The target is a Rhodococcus protein with an LtfC/p132/Gp6 beta-sandwich domain; the sequence shown may be just one domain. The binder is a 122-residue nanobody, numbered sequentially along its chain.

Target: MSTNQIGLTPTECKLVLATGGDFQWTFRYDGGNYPAGSSLYFIVGEDQWDFTISGDTATIKIESAVADLVPTQTRFRLIFKETTTPTTETVIAYGTVTRVGR

Starting binder: QVQLQESGGGLVQAGGSLRLSCAASGNTSRILIMGWYRQAPGKEREFVAGILPSGLVDYADSVKGRFTISRDNAKNTVYLQMNSLKPEDTAVYYCAVALRFGGSSFENFDYWGQGTQVTVSS

The site lies mainly on the target's strands, around T11 to V16 and F23 to R28. Binder CDR3 pairs with their backbone and sets F101 among hydrophobic side chains, CDR2 lies along target F27 to D30, and CDR1 touches target T11, C13 and W25. All structures and binding outcomes here are computed, not measured.

## Candidate 1

Problem: Characterise the predicted binding outcome of L52->M/F106->Y.

Solution: Impaired binding is predicted. M52 keeps target F27 and adds I92, but the more polar Y106 only grazes target W25, against which phenylalanine packed. Binder L56 also loses target Y29, Y34 and L40. New polar bonds to target R28 apparently cannot repay the lost packing.

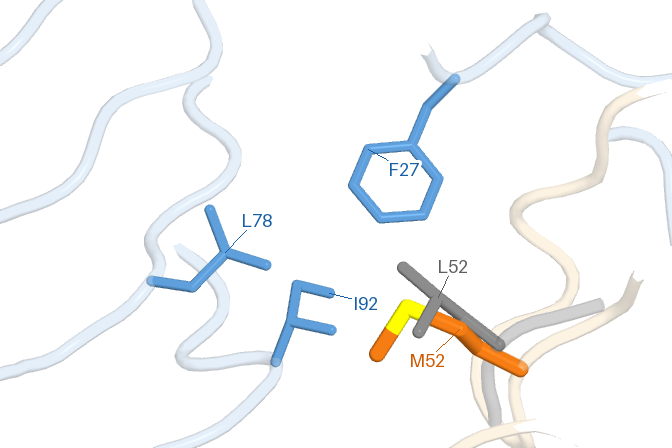
L52->M near target F27, L78 and I92, with the old side chain gray, the new orange and target residues blue. Dashes in these pictures mark polar contacts in a single prediction; the discussion ignores those that don't recur across predictions.

## Candidate 2

Problem: Would G102->V/S105->F be expected to hurt the binder's grip on the target?

Solution: Yes, it should weaken binding greatly, and no reliable pose emerges. In the current lead, G102 hydrogen-bonds to target W25, and S105 to the backbone of target Q24 and T26. Branching at 102 or bulk at 105 may disrupt this pairing.

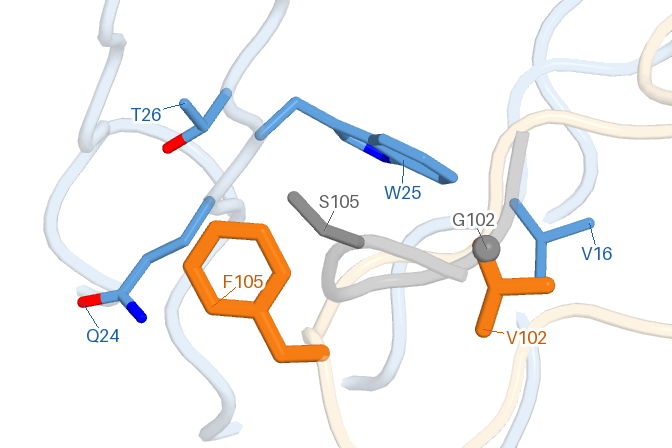
G102->V/S105->F beside target V16, Q24, W25 and T26.

## Candidate 3

Problem: Does S54->N/F101->P improve modelled complementarity at the interface?

Solution: No, predicted binding worsens sharply, with no dependable placement. F101 fills a pocket including target C13, W25, F27, F42 and L78, and bonds to the backbone of K14 and V16. Proline lacks both the aromatic ring and the backbone NH, making it the likelier cause, though S54, against target I92, changes too.

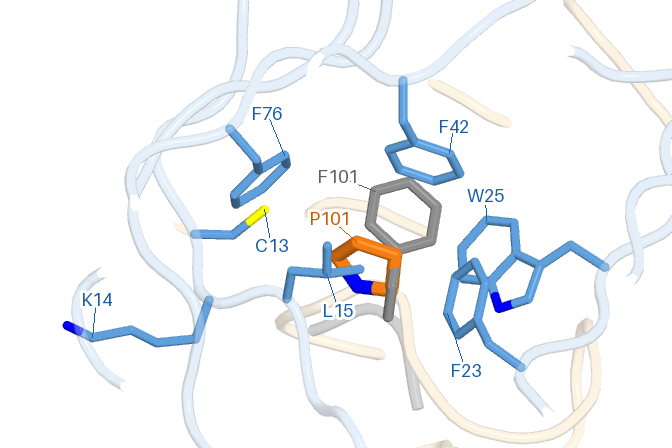
F101->P among target C13, K14, F23, W25 and F42.

## Candidate 4

Problem: Is the target predicted to be bound less tightly after G102->Y/S105->Q?

Solution: No, about equally tightly in the model, so the current lead stays. Both residues keep their hydrogen bonds, while Y102 adds packing on target V16 and Q105 on target T26. Binder F101 loses target C13 and F76, perhaps cancelling the gains.

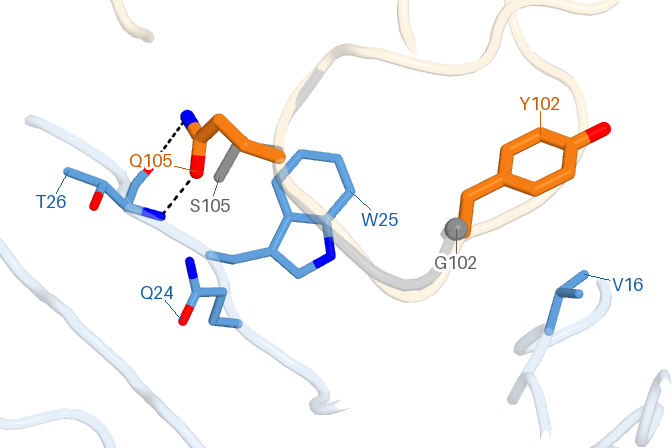
G102->Y/S105->Q beside target V16, Q24, W25 and T26.

## Candidate 5

Problem: Relative to the current lead, would S54->H/S105->N be expected to raise or lower binding?

Solution: Lower it, most likely. H54 reaches beyond target I92 to L8 and T90, and N105 keeps serine's bonds while adding packing on target T26. Binder L56 trades target Y29 for I92. These mostly added contacts do not readily explain the decline.

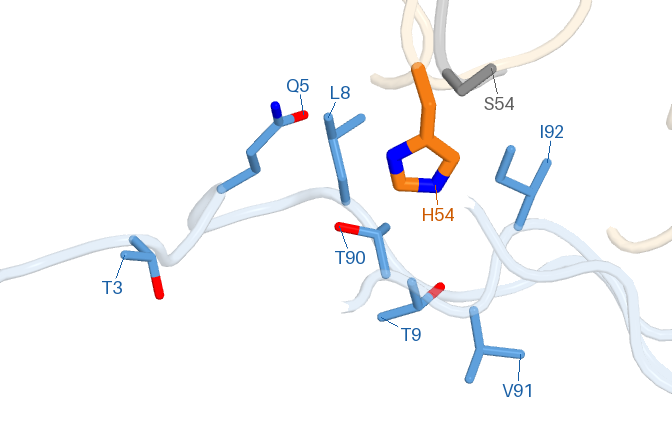
S54->H near target L8, T90 and I92.

## Candidate 6

Problem: What happens to predicted affinity when L56->Y/V57->D is introduced?

Solution: Predicted affinity falls steeply, and the pose becomes uncertain. L56 nestles among target F27, Y29, Y34 and L40, where tyrosine may be too large. V57 pairs with the backbone of target R28, and aspartate generally suits such strand geometry poorly.

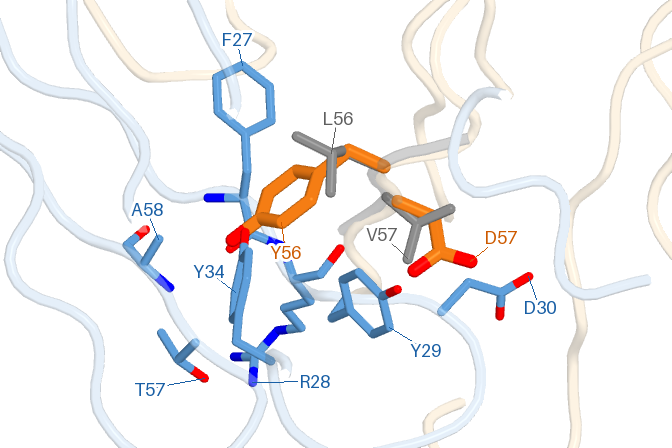
L56->Y/V57->D, laid onto the earlier pose, near target F27, R28, Y29, D30 and Y34.

## Candidate 7

Problem: Characterise the computed effect of I31->H/L52->I on binding.

Solution: Binding is predicted to be severely impaired. The binder shifts: H31 packs on target F27, whereas I31 brushed T11, and residue 52 moves from target F27 to W25. Binder L32 loses target T11 and C13, and S54 loses I92, suggesting a poorer fit overall.

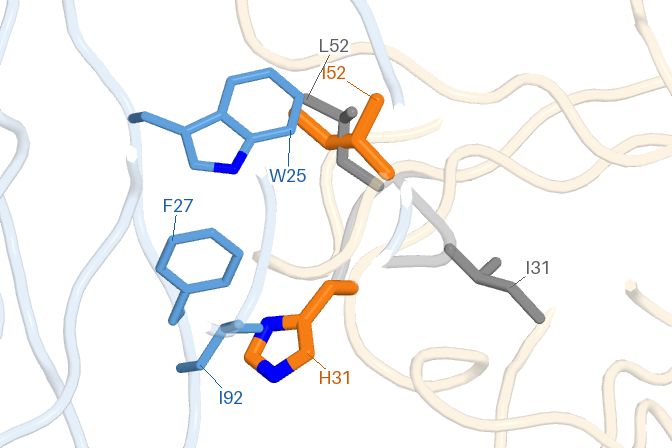
I31->H/L52->I near target W25, F27 and I92, with the old binder laid onto the new pose.

## Candidate 8

Problem: Would the R30->K/S104->D variant loosen the modelled grip?

Solution: Yes, it is expected to weaken binding considerably. Both positions remain peripheral, with K30 skimming target T11 and E12, and D104 skimming D22 and Q24. Repulsion between D104 and target D22 is conceivable, but such faint contacts hardly explain so large a loss.

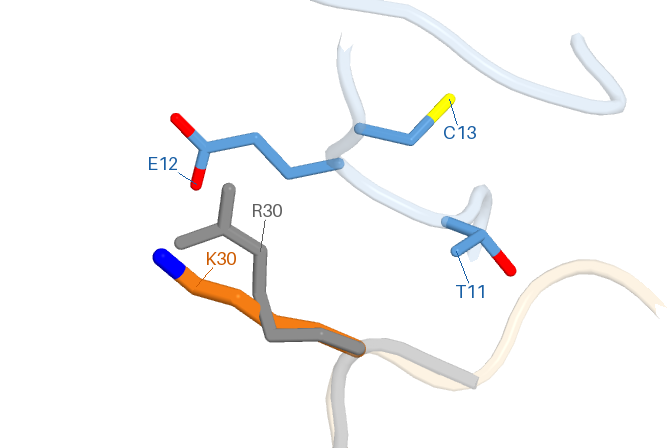
R30->K beside target T11, E12 and C13.

## Candidate 9

Problem: Does R30->H/R100->S improve the predicted fit to the target?

Solution: Yes, predicted binding improves, and this becomes the current lead. H30 packs on target E12 and hydrogen-bonds to its backbone, where arginine made only glancing contact. S100 gives up target V16 but keeps K14, and removing a positive charge beside that lysine may help. Neither substitution can be credited alone.

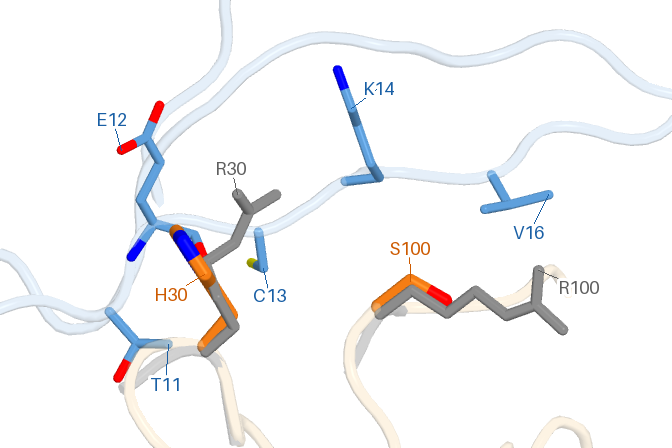
R30->H/R100->S near target E12, K14 and V16.

## Candidate 10

Problem: Will the target be bound less tightly in the model after S54->R/L56->I?

Solution: Yes, far less tightly by prediction, with no settled pose. Arginine puts a long, charged chain where serine meets hydrophobic target I92. Isoleucine branches closer to the backbone than leucine and may fit poorly among target F27, Y29 and Y34.

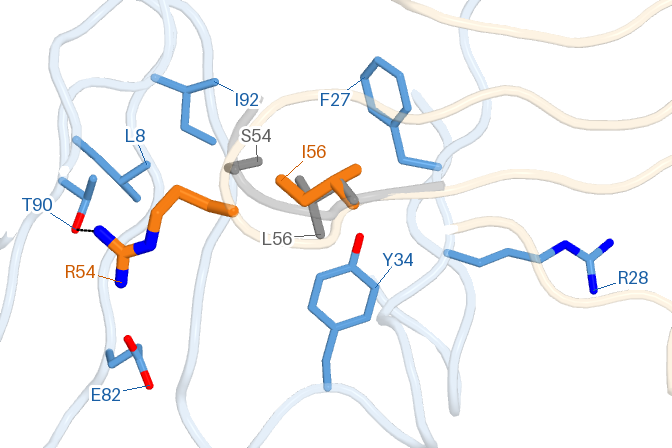
S54->R/L56->I near target F27, Y34, T90 and I92.

## Candidate 11

Problem: Would Y59->L/F106->L be expected to raise or lower binding?

Solution: Most likely lower it, and by a lot. L59 gains a backbone hydrogen bond to target R28, which tyrosine scarcely reached. However, F106 packs on target W25 and F27 in the current lead, and L106 holds no lasting contact. Binder L56 also loses target F27, so this aromatic patch seems poorly covered.

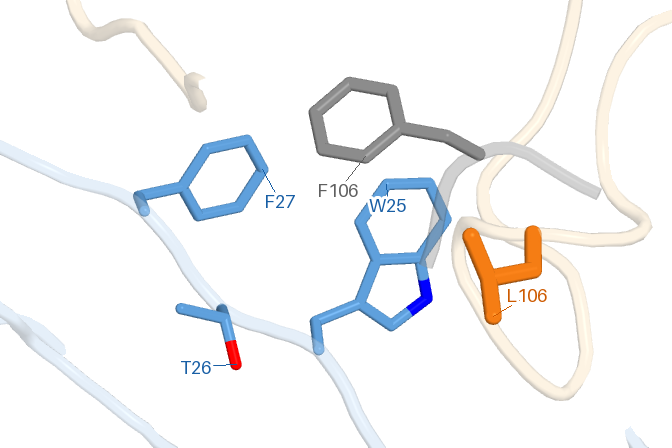
F106->L beside target W25, T26 and F27.

## Candidate 12

Problem: What happens to computed affinity with D58->F/Y59->L?

Solution: Computed affinity drops heavily. F58 packs on target W25 and F27, and L59 on R28, but the salt bridge from D58 to target R28 disappears. Binder H30 also loses target E12, and L56 loses Y29. Extra hydrophobic contact seems a poor exchange for these.

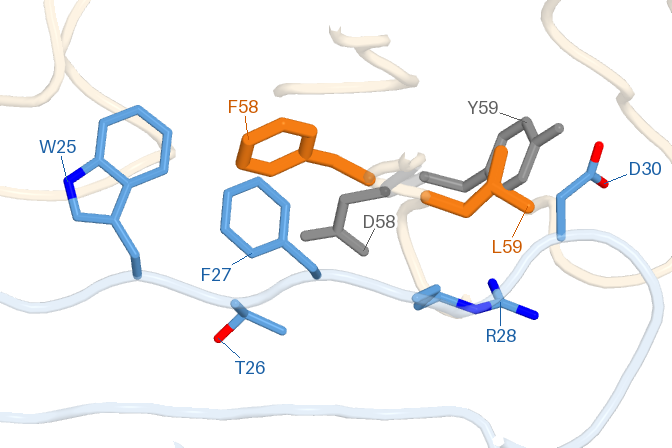
D58->F/Y59->L near target W25, F27 and R28.

## Candidate 13

Problem: Characterise the expected binding outcome of L32->T/S105->V.

Solution: Greatly impaired binding is predicted, without a trustworthy pose. Threonine is shorter and more polar than L32, which packs on target T11 and C13. Valine lacks the hydroxyl with which S105 bonds to the backbone of target T26. Their separate effects are unknown.

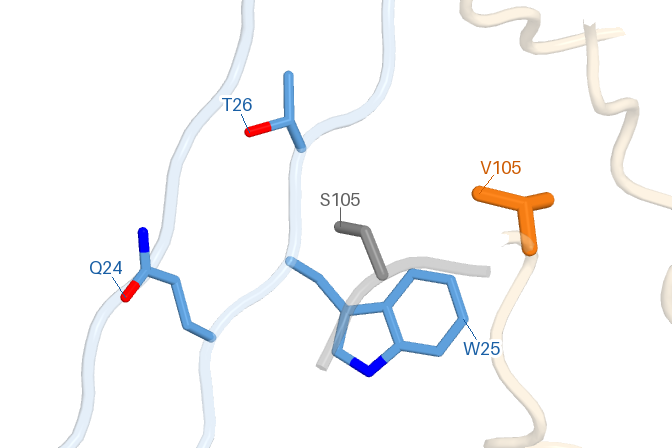
S105->V, laid onto the earlier pose, beside target Q24, W25 and T26.

## Candidate 14

Problem: Would V57->E/S105->G be predicted to hurt the binder's grip?

Solution: No, it should improve it, and this candidate becomes the current lead. E57 keeps valine's backbone pairing and packing with target R28, whose charge may offset repulsion from nearby D30. G105 retains only the backbone bond to target Q24, so serine's hydroxyl is evidently dispensable here. The contacts alone do not account for the gain.

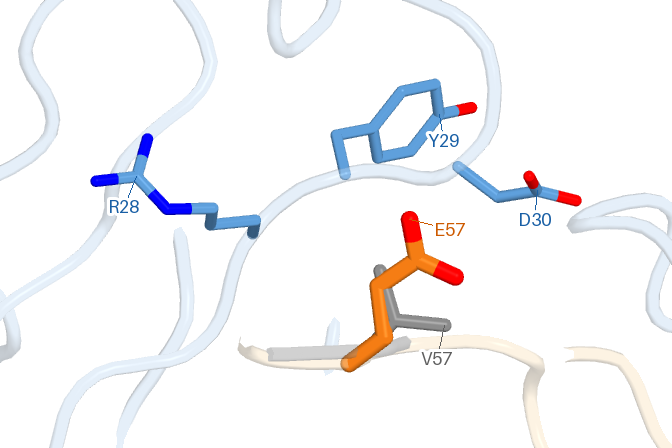
V57->E beside target R28, Y29 and D30.

## Candidate 15

Problem: Does L32->F/G105->Q improve complementarity in the model?

Solution: No, predicted binding is much worse, and the binder finds no convincing position. Glutamine at 105, opposite target Q24, was tolerated in candidate 4, albeit in another background. Suspicion therefore leans toward F32, which may crowd target T11 and C13.

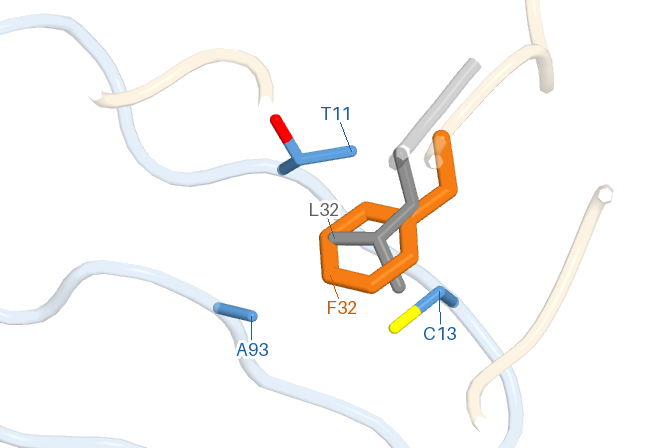
L32->F near target T11, C13 and A93.

## Candidate 16

Problem: Is the target expected to be bound less tightly after G103->S/S104->T?

Solution: No, more tightly by prediction, making this the current lead. S103 preserves the backbone pairing with target Q24, T104 only brushes target D22 and Q24, and binder F101 loses target F23. The contacts offer no clear explanation, though replacing glycine may steady the loop.

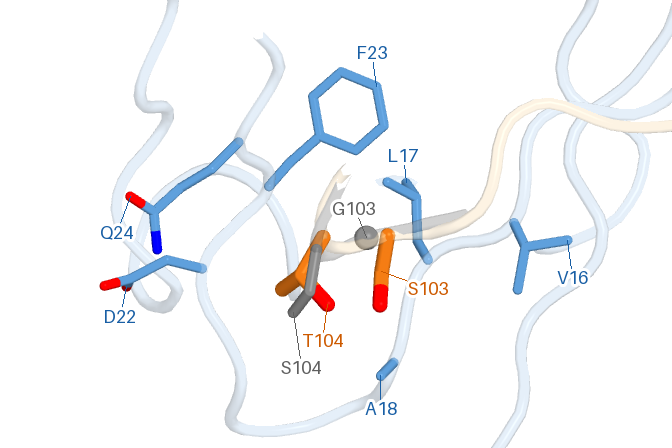
G103->S/S104->T near target V16, D22, F23 and Q24.

## Candidate 17

Problem: Relative to the current lead, would D58->E/F106->I be expected to raise or lower binding?

Solution: Lower it substantially, most likely. E58 keeps the salt bridge to target R28 but stops packing against it. I106 has no stable contact where phenylalanine covered target W25 and F27. This echoes candidate 11 and points toward the missing ring.

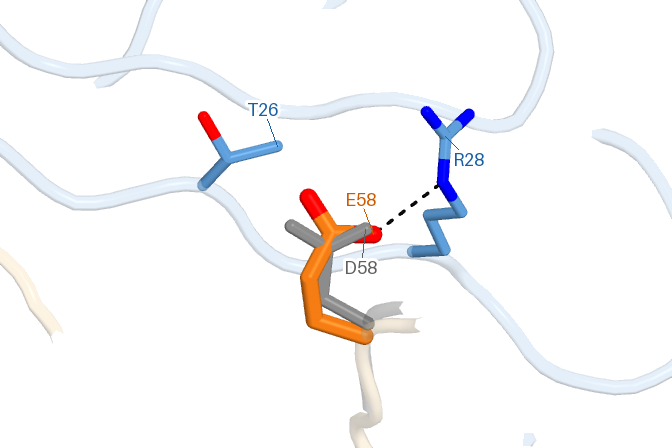
D58->E beside target T26 and R28.

## What this target wants

Candidate 16 is the best design, with a confidently modelled interface and far better predicted binding than the start. It carries R30->H/V57->E/R100->S/G103->S/S104->T/S105->G.

Final binder: QVQLQESGGGLVQAGGSLRLSCAASGNTSHILIMGWYRQAPGKEREFVAGILPSGLEDYADSVKGRFTISRDNAKNTVYLQMNSLKPEDTAVYYCAVALSFGSTGFENFDYWGQGTQVTVSS

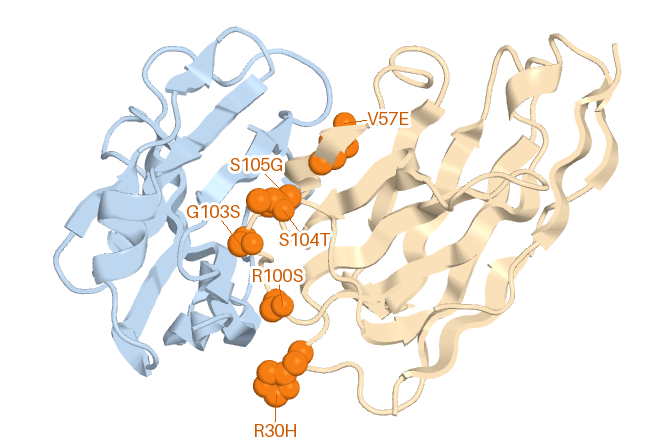
The final complex, with the target pale blue, the binder pale orange and side chains that differ from the start as orange spheres.

Because substitutions come in pairs, preferences at single positions are inferences. The predictions favor binder F101 in the target's hydrophobic pocket and F106 over target W25 and F27. They favor leucine at binder positions 32, 52 and 56, a small serine at 54 against target I92, and aspartate at 58 facing target R28. Backbone pairing should be preserved between CDR3 and target K14, V16 and Q24, and between binder residue 57 and target R28.

Predicted gains come around this core, from histidine at binder position 30, glutamate at 57 and small, uncharged residues at 100 and 103 to 105. The predictions argue against proline at 101, aliphatic replacements at 106, larger residues at 54, and reshaping the leucines, even with similar side chains.